A tryptophan sits on a strand of our target, beside an arginine and an aspartate, offering a binder both an oily surface and charges. The target is a restriction endonuclease domain-containing protein from unclassified Cyanobacteriota, and our binder is an antibody Fv.

Here is the target: MIPENLLNQAARWGFRYEVDKCGMTSIYSNNPDDRWKLELVSDRWILKINEIPQINFVSTEALQFLERQWLQNKTNNSGETDTE

And here is the starting antibody: VH: QVQLVQSGAEVKKPGASVKVSCKASGYISDDSTLSWVRQAPGQGIEWMGWIIEYLVAANYAQKVQGRVTMTTDRSTSTAYMDLRSLRSDDTAVYYCAREIYEEDDDDDSVHRVDVWGQGTTVTVSS VL: DVVMTQSPLSLPVTLGQPASISCRSSQSLYLGGYAVLLNWFQQRPGQSPRRLIYKNSNRDSGVPDRFSGSGSGTDFTLKISRVEAEDVGFYYCMQDVFSRRTFGGGTKVEIK

Predicted starting complex, target first:
């Protein structure tokens, strides 16, 4: 399945993605200190941390993960006094 | 060698909550997956959920969605499973489990080690 | 969720003889270059579960070589080449191809 809608939303949130020579799609954090990536294999997004596979998301779960990471990055960037 | 040590047995009434702890006795990185499962008396194993501390990420089995919260406390190397609105069919032994990854210097392969807690019996009765 | 169906539910075996346990999934457990994400667990009486096999055919550390896993697509098998008394207990398959993992219903192995 072509994940164009997911990739477009990831790009709007500021994540970057790559498609390698073999057609392999990966989504990376725009924060260089992050150790995760999402790698598309067939119809699952594999969450890898330090290149070790951890969780296999379906597309909706991958979007939820990206949204949470985007919100967390926004909170950290916009102010530390805004919590609770 | 990492060991997972769980809190002691609990007896609860329907409608109450229980919080089971799972403490690691050695170093655990914040990026490995911790899972919780349970086993009712005379029954098979049922997966309840996983959590990854680094990402503040968790997912729960649909049967317990809305009633369970899984958390971690890095300072004490302890994970928690909080199950609310208990029913009699929540009576089970609850286990935590982790995968720990090791690398060989001469090999690109990642060696996996499976570690389980000893189990925590939770009994829900009126 | 993926439904995992094990057979038989009960498997009486003679010591020294082979045993075979089947597991069928409601969906393919193949995930591209990661092979087949099917695991097997053993639970001896009164003990915590123990993983025997990961990724369909890889034995976990300390698992005797009389245990082997095989299969593809939706049909998987755990084999014990020569059953020993310590192999008594329950055996479960589990799929790890989705984030919501599911176990099979279990197979009881007992000595005749």
């Amino acid at each position: 399945m072509i994940p164009e809608n997911l990739l477009n939303q990831a790009a709007r949130w500021g994540f970057r993605y790559e498609v390698d020579k073999c057609g392999m799609t990966s989504i990376y954090s725009n924060n260089p200190d992050d150790r995760w990536k999402l790698e598309l294999v067939s119809d699952r997004w594999i969450l890898k941390i330090n290149e070790i596979p951890q969780i296999n998301f379906v597309s909706t779960e991958a979007l939820q993960f990206l949204e949470r990471q985007w919100l967390q990055n926004k909170t950290n960037n916009s102010g530390e006094t805004d919590t609770e | 060698q990492v060991q997972l040590v769980q809190s002691g047995a609990e007896v609860k009434k329907p409608g109450a909550s229980v919080k089971v702890s799972c403490k690691a006795s050695g170093y655990i990185s914040d990026d490995s997956t911790l899972s919780w499962v349970r086993q009712a008396p005379g029954q098979g194993i049922e997966w309840m959920g996983w959590i990854i501390e680094y990402l503040v990420a968790a997912n729960y089995a649909q049967k317990v969605q809305g009633r369970v919260t899984m958390t971690t406390d890095r300072s004490t190397s302890t994970a928690y499973m909080d199950l609310r609105s208990l029913r009699s069919d929540d009576t089970a032994v609850y286990y935590c489990a982790r995968e720990i990854y090791e690398e060989d210097d001469d090999d690109d392969s990642v060696h996996r080690v499976d570690v389980w807690g000893q189990g925590t019996t939770v009994t829900v009765s009126s | 969720d993926v439904v995992m169906t094990q057979s038989p539910l009960s498997l009486p075996v003679t010591l020294g003889q082979p045993a075979s346990i089947s597991c069928r999934s409601s969906q393919s457990l193949y995930l591209g270059g990661y092979a087949v994400l099917l695991n097997w667990f053993q639970q001896r009486p009164g003990q915590s579960p123990r993983r025997l096999i990961y990724k369909n055919s890889n034995r976990d550390s300390g698992v005797p070589d009389r245990f082997s896993g095989s299969g593809s697509g939706t049909d998987f098998t755990l084999k014990i080449s020569r059953v020993e008394a310590e192999d008594v207990g329950f055996y479960y398959c589990m799929q790890d191809v989705f984030s919501r993992r599911t176990f099979g219903g279990g197979t009881k192995v007992e000595i005749k």

Every structure and binding outcome here is computed, and none has been measured. H: and L: mark heavy and light chain residues, target residues have no prefix, and numbering runs sequentially along each chain. Each step modifies the best design so far, the reference, and is judged against it.

We begin with L:Ser99 to Trp. The serine hydrogen-bonds to Glu61 and, backbone to backbone, to Asn56. The change is predicted to render the binder less potent. Tryptophan rests against Glu61 without either bond, and H:Asn59 also loses Glu61, suggesting the ring is too bulky here.

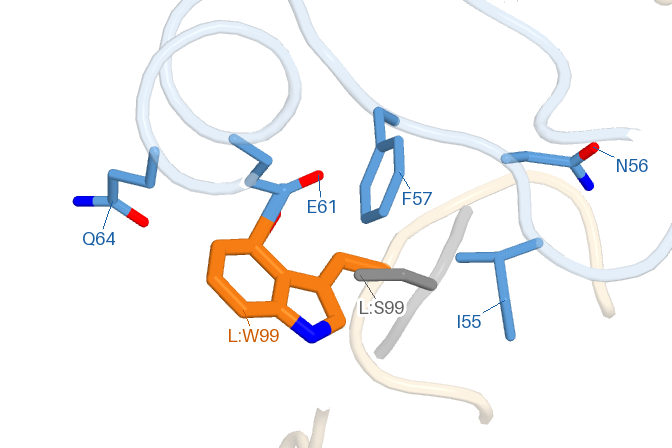
L:Ser99 to Trp near Asn56 and Glu61, with the old side chain gray, the new one orange and target residues blue. These views use one predicted model apiece and draw its polar contacts as dashes; the discussion ignores those that don't recur across predictions.

Next comes H:Ala58 to Thr, where alanine has no lasting contact. Here's my read on the prediction: probably a gain in affinity. Threonine only grazes Arg68, while H:Asp31 gains a salt bridge to Arg35, so the benefit may be indirect. This becomes the reference.

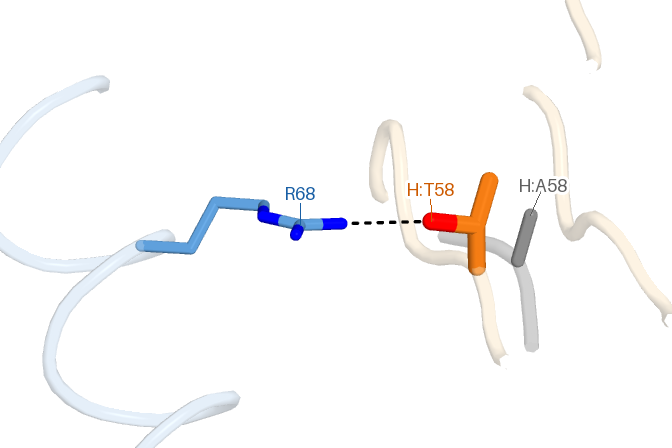
H:Ala58 to Thr beside Arg68.

Now take H:Leu55 to Phe, H:Val56 to Tyr and L:Tyr34 to Val. The leucine nestles among Trp36, Leu47, Ile49, Phe65 and Gln69, the valine's backbone bonds to Arg68, and the tyrosine leans on Ile46. What these produce in the model is far weaker binding. Phenylalanine keeps those neighbours but loses backbone bonds to Gln69 and Gln72, H:Tyr56 merely brushes Arg68, and L:Val34 loses touch. Crowding is plausible, though we can't single out a change.

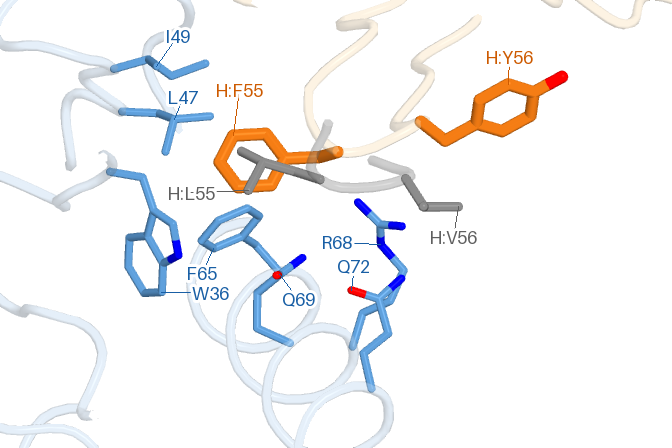
H:Leu55 to Phe and H:Val56 to Tyr, with Trp36, Phe65 and Arg68.

L:Tyr30 to Asn replaces a ring that just skims Arg44. It renders the binder neither more nor less potent, as modelled. Asparagine makes no steady contact, but there was apparently little to lose. The reference stands.

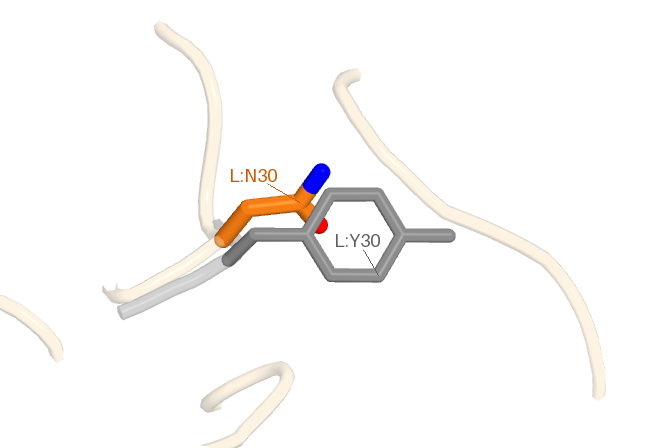
L:Tyr30 to Asn, with no target residue near enough to draw.

In L:Val97 to Gln, the old residue has a backbone hydrogen bond with Arg44. My read on the computation: probably higher affinity. Glutamine keeps that bond and adds a backbone bond with Asn56, which L:Asp96 gives up, so the contacts don't clearly explain the gain. We carry it forward.

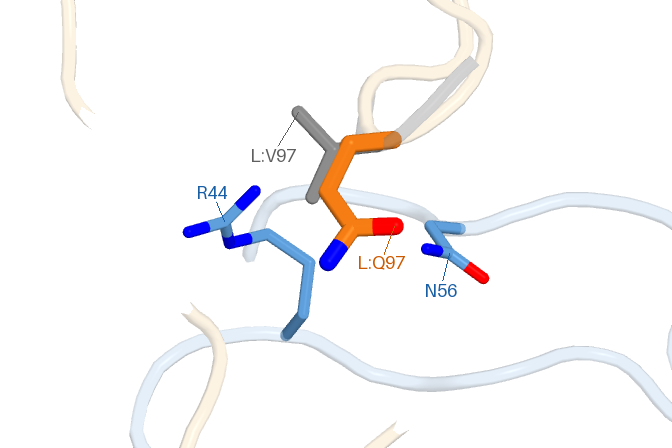
L:Val97 to Gln with Arg44 and Asn56.

Consider H:Ala57 to Leu, H:Glu99 to Arg and H:Ile100 to Met. Only the alanine reaches the target, faintly, at Phe65. What they produce is essentially unaltered predicted binding. Leucine lies against Phe65 and Arg68, but H:Trp50 leaves Phe57 and H:Asp31 loses its salt bridge, so gains and losses may cancel. We keep none of them.

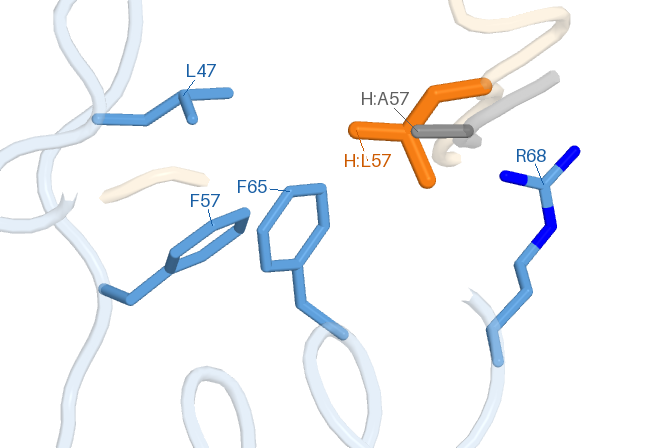
H:Ala57 to Leu near Phe65 and Arg68.

H:Asp31 to Glu lengthens an acid that pairs with Arg35, touches Ile49 and hydrogen-bonds to Asn50. This leaves the binder's expected potency about the same. Glutamate keeps the same partners, which is probably why. Aspartate stays in the reference.

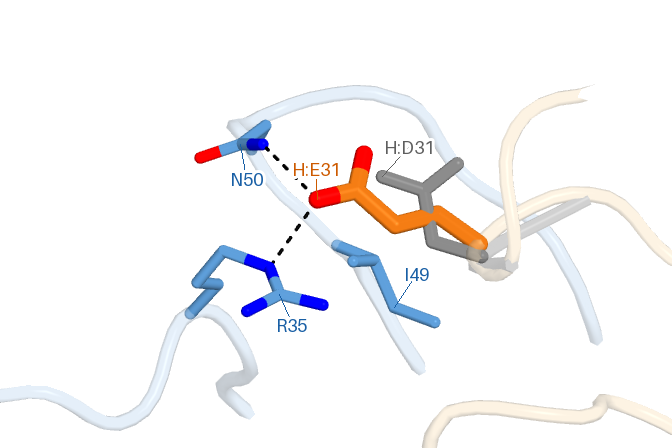
H:Asp31 to Glu with Arg35, Ile49 and Asn50.

H:Asp31 to Glu returns, with H:Val56 to Asn and L:Gly32 to Pro. The aspartate sits as before, the valine's backbone bonds to Arg68, and the glycine has no regular partner. My read on this model: probably a gain in affinity. H:Asn56 hydrogen-bonds to Gln72, L:Pro32 meets Ser42, and H:Thr58 now bonds to Arg68. Since glutamate alone made no difference, the other changes likely matter, separately or in combination. All three enter the reference.

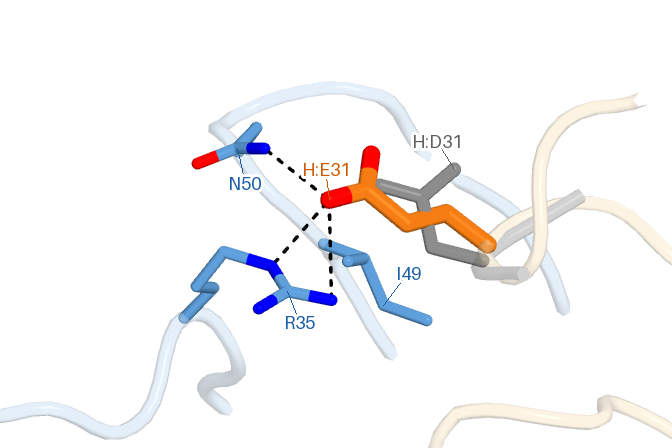
H:Asp31 to Glu in this combination, beside Arg35, Ile49 and Asn50.

Now try H:Asp30 to Asn, H:Tyr54 to Arg and H:Leu55 to Lys. The aspartate pairs with Arg35, and the leucine occupies its hydrophobic patch. The tyrosine lies against Arg35, Trp36 and Ile49, hydrogen-bonding to Asp34 and the Arg35 backbone. What this produces is far weaker computed binding. The antibody can't be placed reliably, so I can only infer that positive charges suit neither the oily patch nor nearby Arg35.

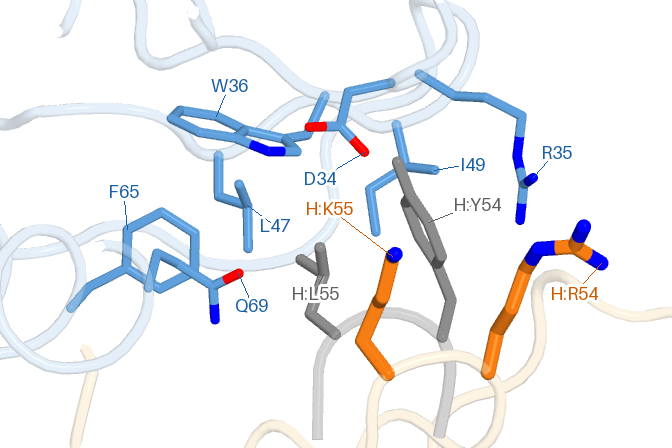
H:Tyr54 to Arg and H:Leu55 to Lys, overlaid on the earlier pose near Arg35 and Trp36.

H:Tyr54 to Asp changes that same tyrosine alone. It is predicted to render the binder far less potent. Aspartate holds no contact, and both H:Asp30 and H:Glu31 lose their bridges to Arg35. The ring seems to organize this whole corner.

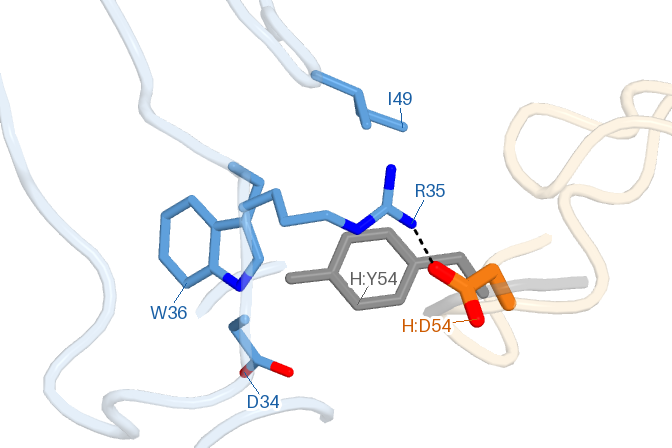
H:Tyr54 to Asp with Asp34, Arg35, Trp36 and Ile49.

Next are H:Ser32 to Glu, L:Tyr34 to Leu and L:Phe98 to Gln. The serine grazes Gln54, the tyrosine bonds to Glu39 and Lys48 while covering Val41 and Ile46, and the phenylalanine touches Arg44 and Val58. My read on the predicted affinity: probably no real difference. Glutamate still grazes Gln54, leucine covers Val41, Arg44 and Ile46, and glutamine retains Val58. That packing may suffice, but the reference stays.

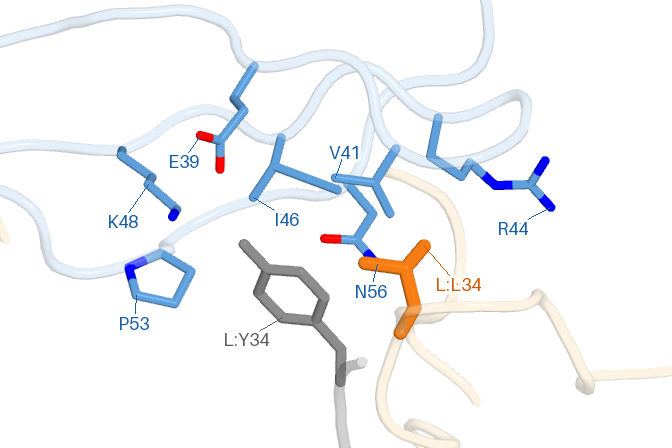
L:Tyr34 to Leu among Glu39, Val41, Arg44 and Ile46.

H:Ala57 to Leu now comes alone, with the alanine resting on Phe65. What it produces is much the same modelled binding. Leucine adds Arg68, but H:Leu55 slips off Trp36 and Ile49, and H:Trp50 off Phe57. It looks like an even trade, and alanine stays.

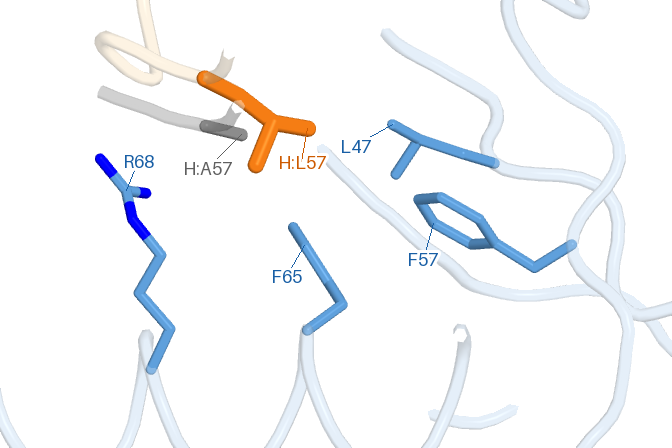
H:Ala57 to Leu with Phe57, Phe65 and Arg68.

H:Tyr54 to His swaps the ring lying on Arg35, Trp36 and Ile49 for another. This renders the binder less potent in the prediction. Histidine reaches Asp34 and Ile49 but misses Arg35 and Trp36, so a smaller ring appears to do only part of the job.

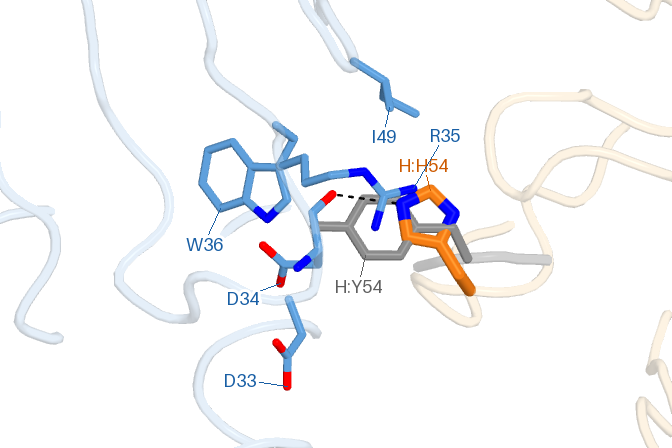
H:Tyr54 to His near Asp34, Trp36 and Ile49.

Take H:Asp30 to Gly, H:Tyr54 to Asp and H:Leu55 to Ile, whose old residues span Arg35 and the hydrophobic patch. My read on the model: probably a loss in affinity. Isoleucine keeps most of the patch, but glycine makes no contact and aspartate scarcely reaches Asp34. The missing ring likely contributes, though the contacts don't explain why this loss is milder than with H:Tyr54 to Asp alone.

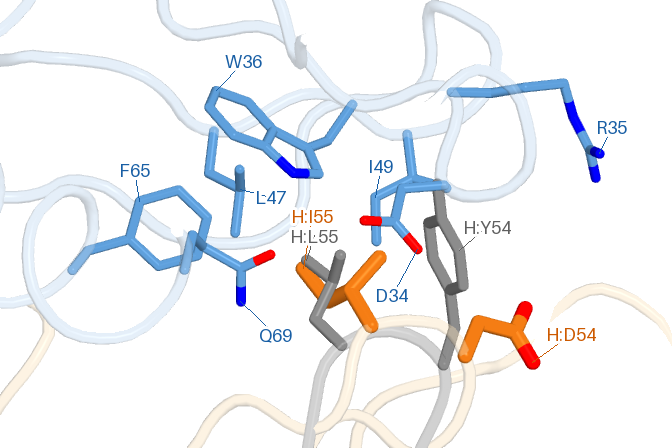
H:Tyr54 to Asp and H:Leu55 to Ile, with Asp34, Trp36 and Phe65.

L:Arg101 to Tyr alters a residue in faint contact with Gln54 and Ile55. What we get is practically unaltered predicted binding. Tyrosine settles on Ile55, apparently adding too little to matter, and isn't kept.

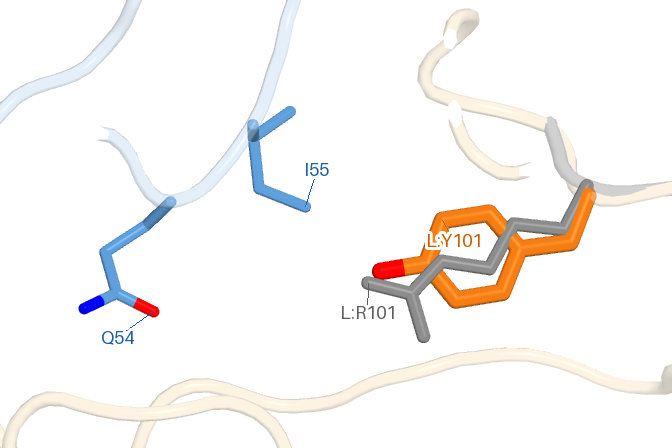
L:Arg101 to Tyr beside Gln54 and Ile55.

Now come H:Glu31 to Gly, H:Tyr54 to Glu and L:Phe98 to Asp. Both heavy chain residues engage Arg35 and Ile49, and the phenylalanine touches Arg44 and Val58. Together the changes are expected to render the binder far less potent. H:Glu54 pairs with Arg35, but glycine hardly reaches the target and L:Asp98 approaches the like-charged Glu61. Lost packing and repulsion probably outweigh the new bridge.

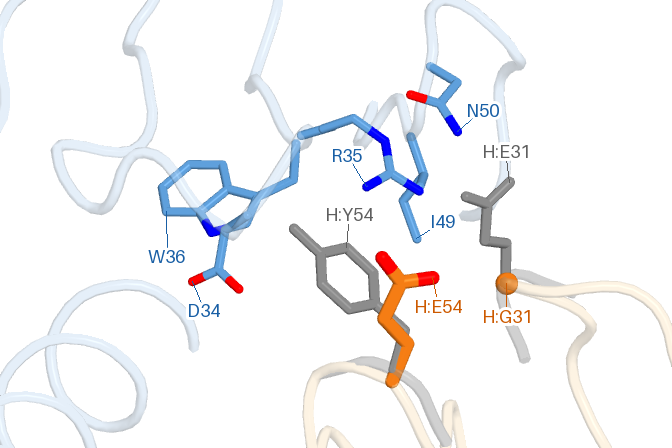
H:Glu31 to Gly and H:Tyr54 to Glu near Arg35, Ile49 and Asn50.

Consider H:Tyr54 to Glu with H:Asn56 to Tyr and H:Thr58 to Asp. The tyrosine occupies its usual corner, the asparagine bonds to Gln72, and the threonine to Arg68. My read on the prediction: probably a large loss in affinity. H:Tyr56 lies against Gln72 and H:Asp58 pairs with Arg68, but H:Glu54 finds no stable partner and H:Asp30 loses Arg35. I suspect the missing ring again, though this step doesn't isolate it.

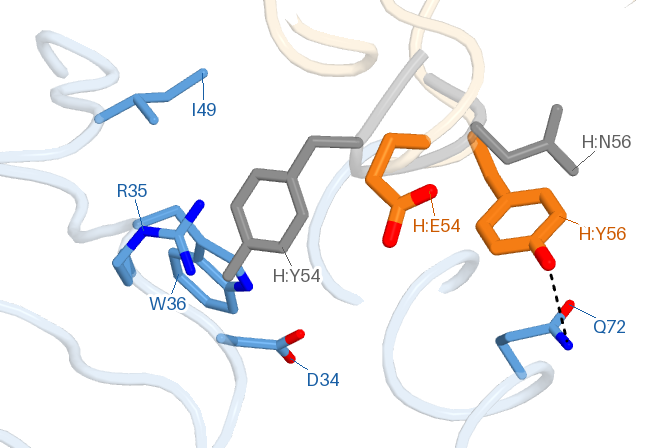
H:Tyr54 to Glu and H:Asn56 to Tyr, with Arg35, Trp36 and Gln72.

The best design overall therefore carries H:Asp31 to Glu, H:Val56 to Asn, H:Ala58 to Thr, L:Gly32 to Pro and L:Val97 to Gln. Its interface is confidently modelled, and it is predicted to bind far better than the start.

Here is its sequence: VH: QVQLVQSGAEVKKPGASVKVSCKASGYISDESTLSWVRQAPGQGIEWMGWIIEYLNATNYAQKVQGRVTMTTDRSTSTAYMDLRSLRSDDTAVYYCAREIYEEDDDDDSVHRVDVWGQGTTVTVSS VL: DVVMTQSPLSLPVTLGQPASISCRSSQSLYLPGYAVLLNWFQQRPGQSPRRLIYKNSNRDSGVPDRFSGSGSGTDFTLKISRVEAEDVGFYYCMQDQFSRRTFGGGTKVEIK

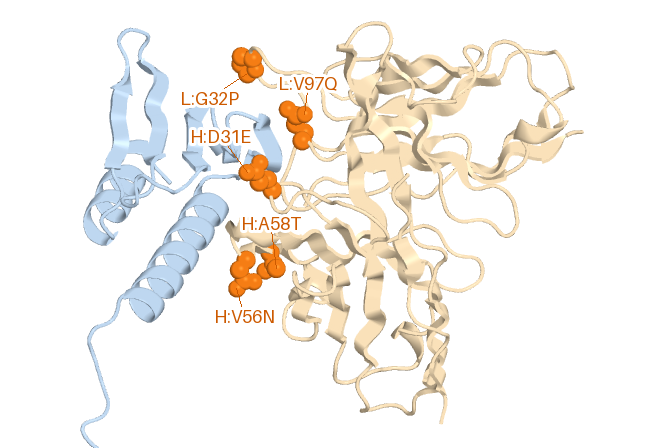
The final complex, target pale blue and binder pale orange, with side chains that differ from the start as orange spheres.

So what does this target want? The predictions favor tyrosine at H:54, combining packing on Arg35, Trp36 and Ile49 with hydrogen bonding, and leucine at H:55 in the neighbouring hydrophobic patch. Around them, the favored design has acids at H:30 and H:31 facing Arg35, and small polar residues at H:56 and H:58 for Gln72 and Arg68 on the helix.

On the light chain, the predictions favor glutamine at L:97 and serine at L:99 along Asn56, and possibly proline at L:32. They tolerate the swaps tried at L:30, L:101 and H:57. They argue against bulk at L:99, more tentatively against an acid near Glu61 or a positive charge in the hydrophobic patch, and most consistently against giving up H:Tyr54.